Side-chain substitutions in a minibinder for a Streptomyces YunG family protein

Target, a YunG family protein from Streptomyces: MLAPVTITWNLLDLDRALRASWAADTSSPDYQTEWVPDNPAWGHCDITALIVNDLFGGDLVVGEVHLDGEQHGYHWWNRLPNGVELDLTREQFLRGELVGAARVVERPPGPLPRRWDEYLLLRTRVAARLGELPEPA

Starting minibinder: MRNVEITATDVTVFADSDSDLPAGEEFDEVTFFTDADGNLRLRDGDETWLLARADRPNLNFAVRAKDGRTIPFSFR

Predicted structure:
Amino acid sequence: MLAPVTITWNLLDLDRALRASWAADTSSPDYQTEWVPDNPAWGHCDITALIVNDLFGGDLVVGEVHLDGEQHGYHWWNRLPNGVELDLTREQFLRGELVGAARVVERPPGPLPRRWDEYLLLRTRVAARLGELPEPA
Amino acid sequence: MRNVEITATDVTVFADSDSDLPAGEEFDEVTFFTDADGNLRLRDGDETWLLARADRPNLNFAVRAKDGRTIPFSFR
């Protein structure tokens, strides 16, 4: 009989590592010119969700971002295997954006067609602060 | 089989109405885990508290570090 292996991550260490790693060069190309240090999460929701998924597993969540009745893109966050929804980048929305129409999405395998270079760069910075990160299963 | 747990150190935990967590309590180290019934619980040593019931979605809670950093999350 094999006992389960428990992997534990400190939430504050993760949050601190992400915040220290977010920069203009990892922000979405669609939004990079609006990135400022006072809002470091801006344009980072998709690749942050991938890194959180690397650590905890579970699924991704995606919703529609609306401002003044118009859609202004999508927002990504995490649903962890324990049922917790964790959204470390929601604070990026400072203008009254509403996120709705949320749906759970299974993480696609392998390299993704968008944002992969930014993801790899961010992952490298986070790993420098937290140590080696697990690969997705 | 692999279990992944979330910990937090030197935090205050804030939870919504279904929690039995004492208000304003500070913790040196806590772990978030799911019990056998699917409820989300907080563990500190030998003590546990209910944070969120499996049958009551959309509950929100947060942790706050000593430096004021607050991380909100929900249970659905």

Nothing here was tested at the bench: every structure and every change in binding is a model's prediction.

1. With V4I, I6L and V63T in the binder, computed binding goes down. In the first strand, Ile4 keeps valine's contact with the target's Phe56 and adds Ile7, while Leu6 holds the target's Leu11 and Phe56 but loses Leu80. Thr63, in the fifth strand, presses a partly polar side chain against the target's Leu11. Either the lost contact or the hydroxyl in nonpolar surroundings could be costly. The starting design is retained.

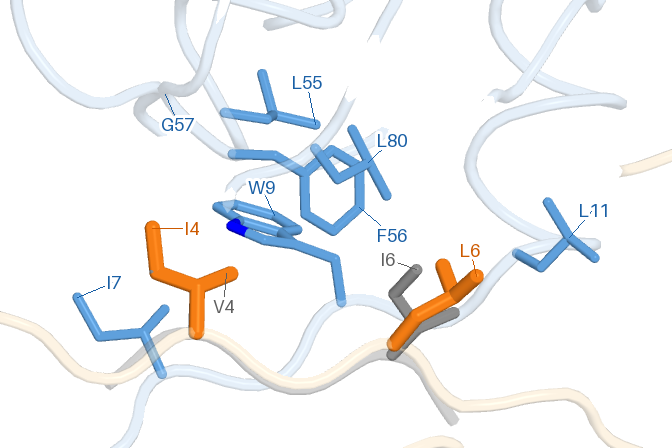
V4I and I6L, with old side chains in gray, new ones in orange and target residues, including Ile7, Leu11, Phe56 and Leu80, in blue. In every panel, a dashed line is a polar contact in that particular model; the discussion ignores those that don't recur across predictions.

2. N3D leaves predicted binding essentially unchanged. The binder's Asp3 loses asparagine's contact with the target's Thr6 but keeps the backbone hydrogen bonds to Val5 and Ile7. Such strand pairing uses main-chain atoms, which may explain why the new charge is tolerated. The substitution is not kept.

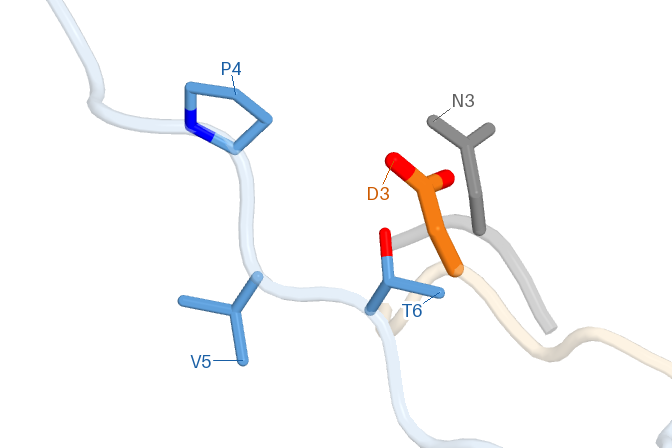
N3D beside the target's Pro4, Val5 and Thr6.

3. The combination R2L, E5L and F75L is predicted to diminish binding. The binder's first strand gains contacts, Leu2 with the target's Val5 and Leu5 with its Thr8. In the sixth strand, Leu75 meets the target's Gly83 and Val84 as phenylalanine did, but neighboring Arg76 loses its backbone hydrogen bond to Gly83. A flat ring may cover this surface better than leucine, though no substitution is isolated here. All are discarded.

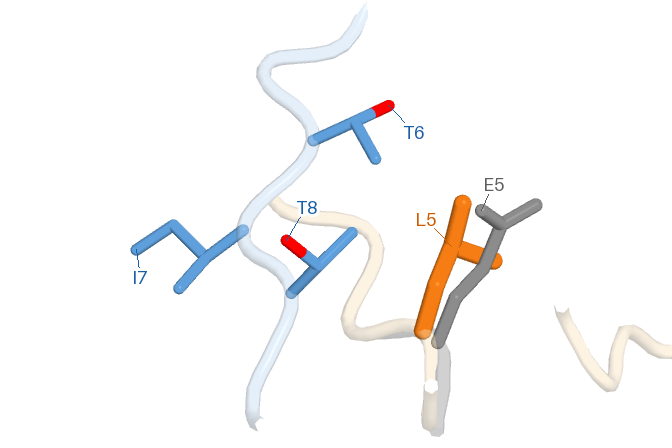
E5L with the target's Thr6, Ile7 and Thr8.

4. P72D, in the binder's sixth strand, is predicted to be harmless, with no clear gain. Pro72 has no consistent contact with the target, and the aspartate only grazes the target's Asp87. The starting design remains the best design so far.

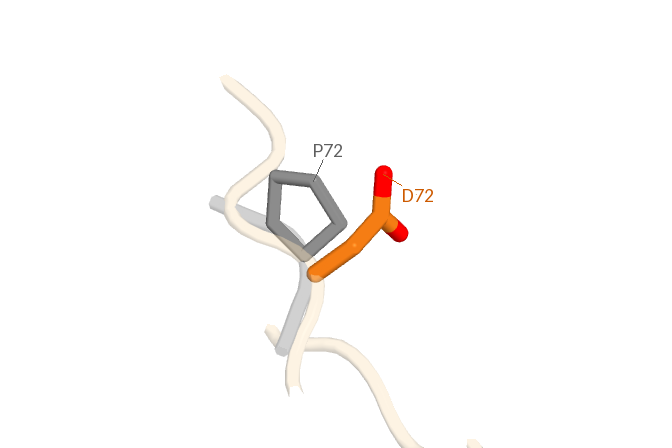
P72D, with no target residue near enough to be drawn.

5. A design with F73W, F75Y and R76W is expected to be a weaker binder. Trp73 touches the same target residues as Phe73 (Leu11, Val84 and Leu86), and Tyr75 stays against Gly83 and Val84. Trp76 gives up arginine's salt bridge with the target's Glu85 and backbone pairing with Gly83, hydrogen bonding instead to Glu85 and Arg79. The lost charge pair or crowding at binder position 73 may be responsible. The design is set aside.

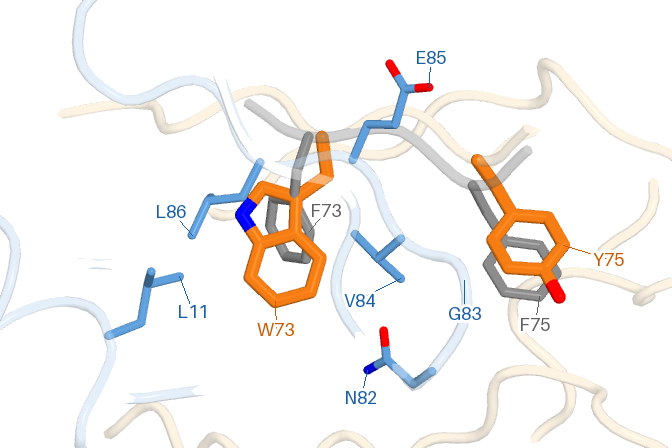
F73W and F75Y near the target's Leu11, Gly83, Val84 and Leu86.

6. Predicted binding is greatly reduced by V4F, F73W and R76E, which are dropped. The model cannot place this binder reliably, so its new contacts are unknown. Larger rings replace Val4, which lay against the target's Phe56, and Phe73, which lay against its Leu11, Val84 and Leu86. Glu76 also puts a negative charge where arginine paired with the target's Glu85. Crowding and repulsion are both plausible.

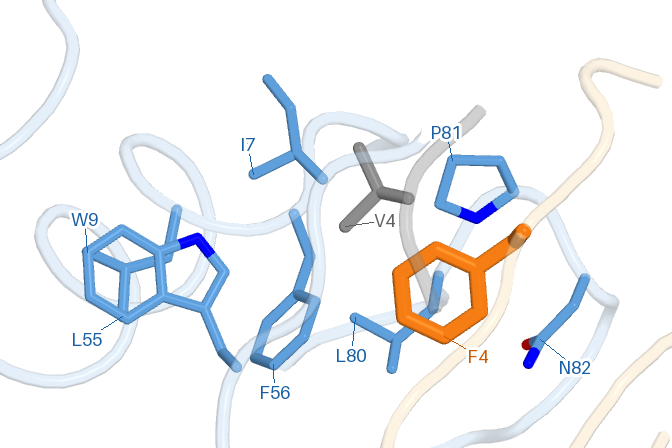
V4F, laid onto the earlier design's pose, among the target's Ile7, Trp9, Leu55, Phe56 and Leu80.

7. E5M makes little difference to computed binding. The binder's Met5 preserves the backbone hydrogen bonds to the target's Ile7 and Trp9 and the contact with Thr6, and also reaches Thr8. Elsewhere, the binder's Arg76 loses its backbone bond to the target's Gly83. A more hydrophobic side chain at position 5 seems to offer no net benefit, and glutamate stays.

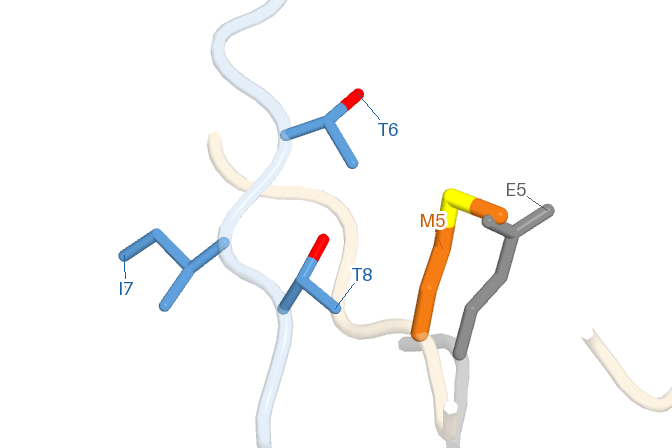
E5M alongside the target's Thr6, Ile7 and Thr8.

8. Together, N3G, A8F and L40M are predicted to be harmful. The binder's Gly3 no longer hydrogen bonds to the target's Val5 and Ile7, and Arg2 loses contact with Ile7. Glycine is flexible and a poor strand former, so this end of the pairing may fray. Phe8 gains the target's Leu11, and Met40, in the third strand, adds Asn82 to its contact with Val84, but the design is not carried forward.

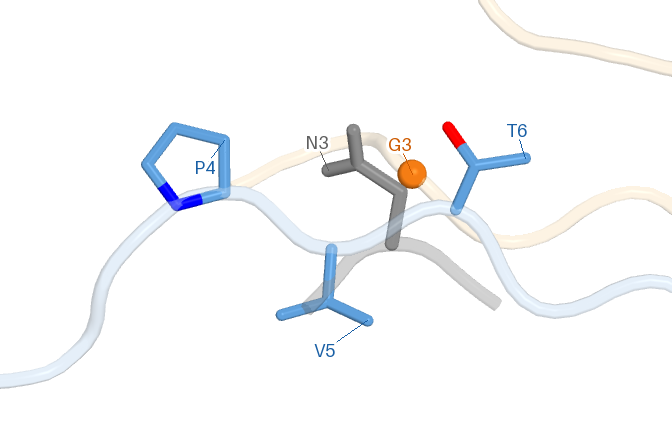
N3G next to the target's Pro4, Val5 and Thr6.

9. Under T9R, I71L and F73Y, computed binding goes down sharply. The binder's Arg9 exchanges a hydrogen bond with the target's Asn10 for a salt bridge with Asp13. Leu71 keeps the target's Leu11 but trades Asp15 and Leu88 for Leu12. Tyr73 brings a hydroxyl among the target's Leu11, Val84 and Leu86, nonpolar side chains that cannot hydrogen bond to it. Any of these could outweigh the new salt bridge, and the starting design stands.

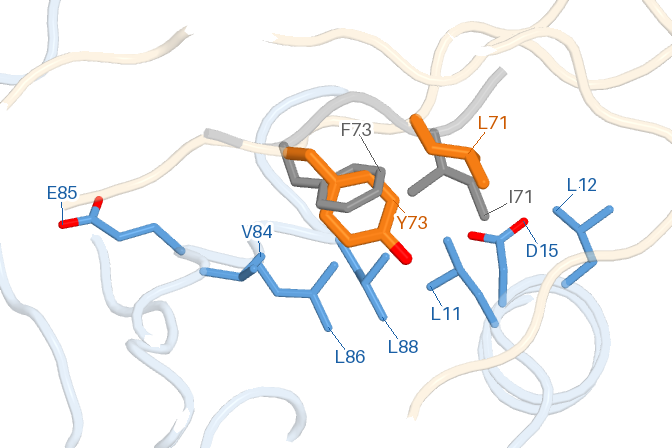
F73Y and I71L amid the target's Leu11, Leu12, Asp15, Val84, Leu86 and Leu88.

10. The set I6L, F73L and F75Y is predicted to boost binding. The binder's Leu6 shifts from the target's Leu11 to Val84 while keeping Phe56 and Leu80. Leu73 retains the target's Leu11 and Leu86 but releases Val84. Tyr75 still covers the target's Gly83 and Val84, although Arg76 loses its backbone bond to Gly83. I6L and F75Y each appeared earlier in designs predicted to be weaker, so the smaller residue at position 73 may let the core settle better, but credit belongs to the set. This becomes the best design so far.

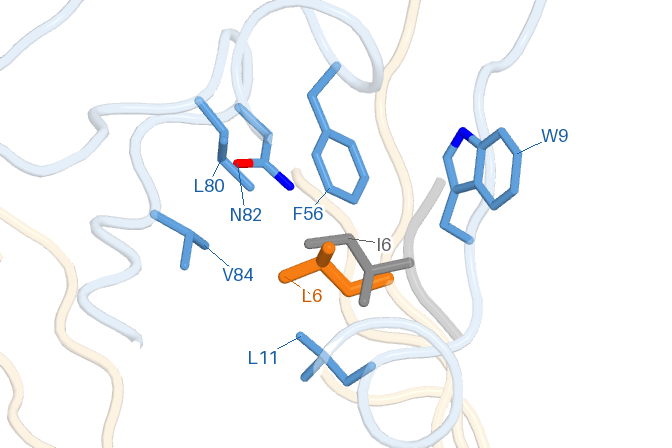
I6L surrounded by the target's Trp9, Leu11, Phe56, Leu80 and Val84.

11. When N3D is made on this new background, predicted binding is about the same. The binder's Asp3 again keeps its backbone bonds to the target's Val5 and Ile7 and loses Thr6. Other contacts shift, with the binder's Phe61 gaining the target's Val84 and Leu6 losing Leu80, to no net effect. Asn3 is retained.

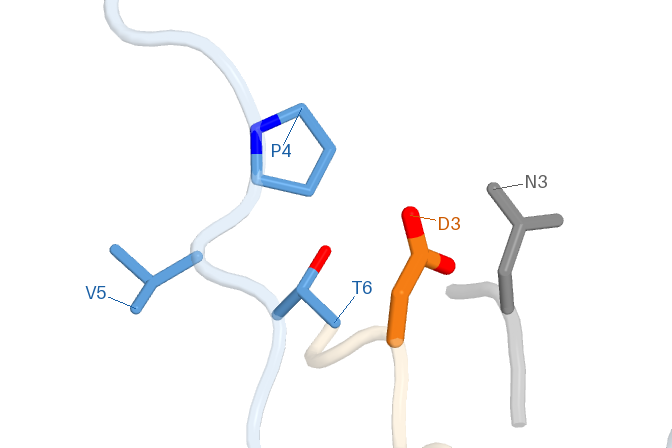
N3D with the target's Pro4, Val5 and Thr6.

12. With P72D added to design 10, predicted binding is improved. The binder's Pro72 only brushed the target's Leu86, and Asp72 has no lasting partner, so direct contacts do not explain the gain. Elsewhere, the binder's Glu5 pairs with the backbone of the target's Trp9, Phe61 meets Val84 and Val63 meets Leu11, while Val4 leaves Pro81 and Asn82. Removing proline may relax the sixth strand, but if so the benefit depends on context, since design 4 showed none. This is now the best design so far.

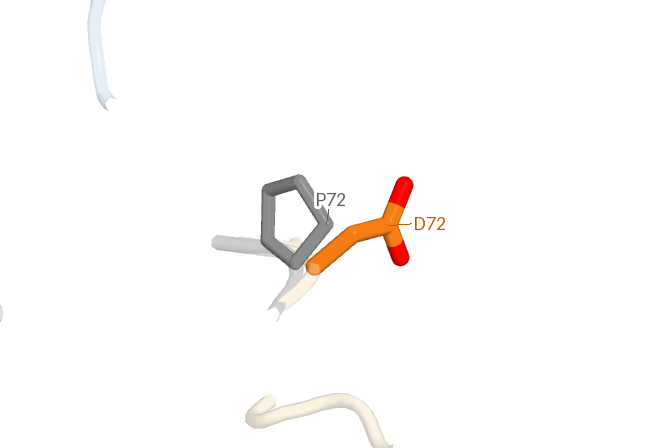
P72D, shown without target residues because none lies close enough.

13. I71V is predicted to be harmless but no help. One methyl group shorter, the binder's Val71 still touches the target's Leu11 and Asp15 but no longer reaches Leu88. That contact appears dispensable, so its loss alone is unlikely to explain design 9. Isoleucine stays.

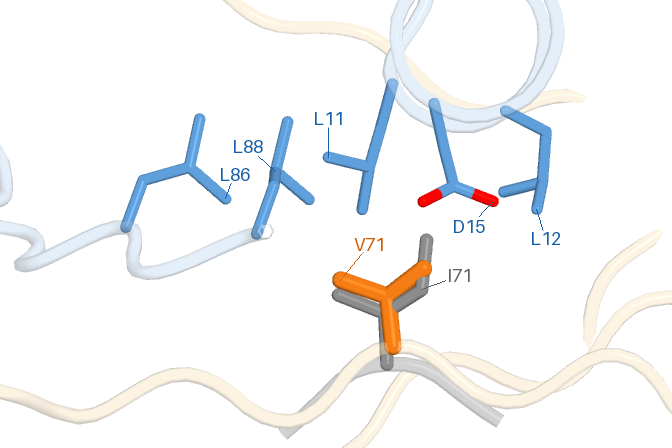
I71V near the target's Leu11, Asp15 and Leu88.

14. A design carrying E5R, D67Q and R69M is expected to be a much weaker binder. No trustworthy model of the complex emerges, so only the former contacts can be read. The binder's Asp67, in a loop, formed a salt bridge with the target's Arg16, and Arg69 bridged to Asp15 and Glu91. Neutral replacements cannot make these pairs, a likely cause, although the charge reversal at position 5, beside the target's Thr6, may contribute. None is kept.

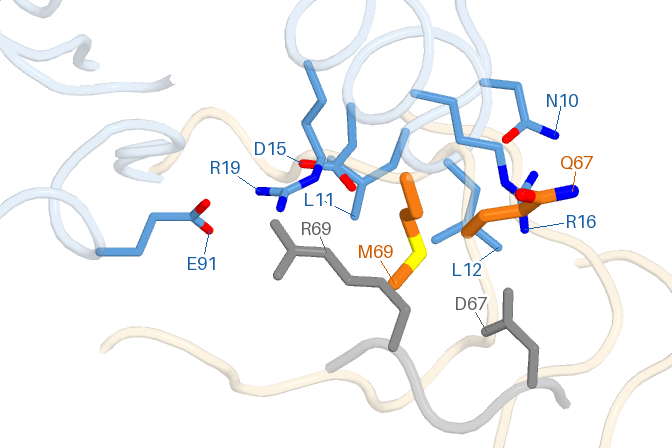
R69M and D67Q, laid onto the earlier design's pose, near the target's Asp15, Arg16, Arg19 and Glu91.

15. After F32L, in the binder's second strand, computed binding hardly moves. Phenylalanine only skims the target's Asn82, and leucine only skims Val84, suggesting a peripheral position. Nearby, the binder's Thr34 loses its hydrogen bond to the target's Asn82, while Val4 regains Pro81 and Asn82. Design 12 remains the best design so far.

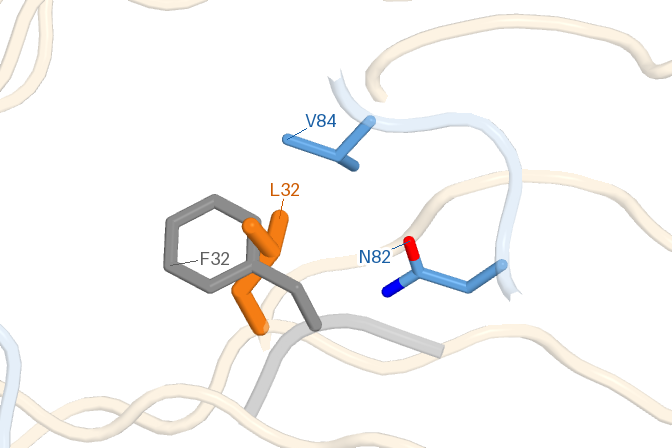
F32L beside the target's Asn82 and Val84.

16. V4W, L40M and D67R are predicted to diminish binding severely. The binder's Trp4 reaches the target's Ile7, Trp9 and Leu55 as well as Phe56, and Met40 again adds Asn82, but a wider reach need not mean a better fit. Arg67 loses the salt bridge with the target's Arg16 and has no stable partner, perhaps because the like charges repel. The design is dropped.

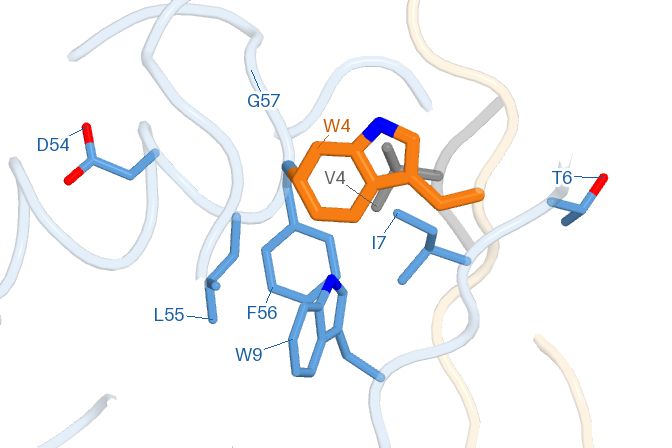
V4W among the target's Ile7, Trp9, Leu55 and Phe56.

17. With N3T, F61V and R69T, predicted binding is reduced. The binder's Thr3 preserves the backbone pairing with the target's Val5 and Ile7. Val61, in the fifth strand, no longer reaches the target's Val84, and Thr69 merely grazes Asp15, forfeiting the salt bridges to Asp15 and Glu91. The binder's Val63 and Leu73 also lose the target's Leu11 and Leu86, respectively. The shortened side chains at 61 and 69 seem the likelier causes, and the substitutions are not adopted.

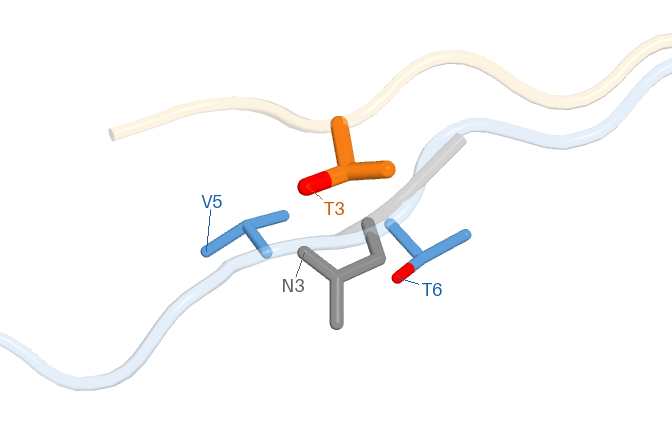
N3T near the target's Val5 and Thr6, with the old binder laid onto the new pose.

Design 12 is the best overall. It carries I6L, P72D, F73L and F75Y, has a confidently modelled interface, and is expected to be a much stronger binder than the starting design.

Final sequence: MRNVELTATDVTVFADSDSDLPAGEEFDEVTFFTDADGNLRLRDGDETWLLARADRPNLNFAVRAKDGRTIDLSYR

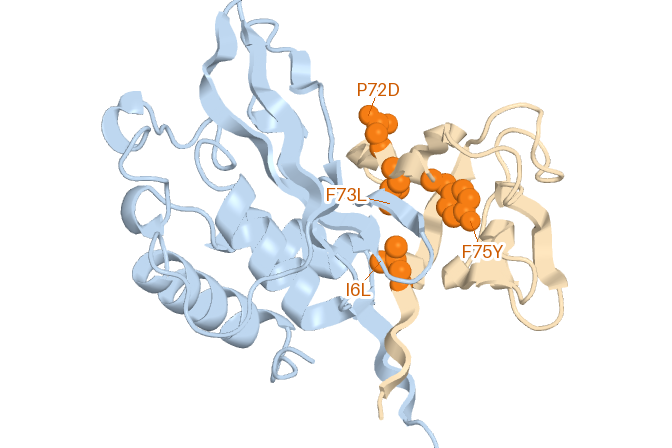
The final complex, with the target in pale blue, the binder in pale orange and side chains that differ from the start as orange spheres.

The predictions favor a binder that pairs backbones with two stretches of this target. Binder positions 3, 5 and 7 bond to the target's Val5, Ile7, Trp9 and Leu11, and position 74 bonds to Glu85. Side chains at 3 and 5 have some freedom, but glycine at 3 appears to loosen the pairing.

The target's Leu11, Phe56, Val84 and Leu86 seem to want closely fitted hydrophobic partners: valine at binder position 4, leucine at 6, 40 and 73, phenylalanine at 61, valine at 63, and isoleucine or valine at 71. Tyrosine at 75 covers the target's Gly83 and Val84, and aspartate is favored over proline at 72 once Leu6, Leu73 and Tyr75 are present.

Among the polar contacts, the predictions favor keeping the binder's Asp67 opposite the target's Arg16, Arg69 opposite Asp15 and Glu91, Arg76 beside Glu85, and Thr9 beside Asn10. They argue against removing or reversing those charges, enlarging position 4, or placing tryptophan or tyrosine at 73, although each of these warnings comes from substitutions made in combination.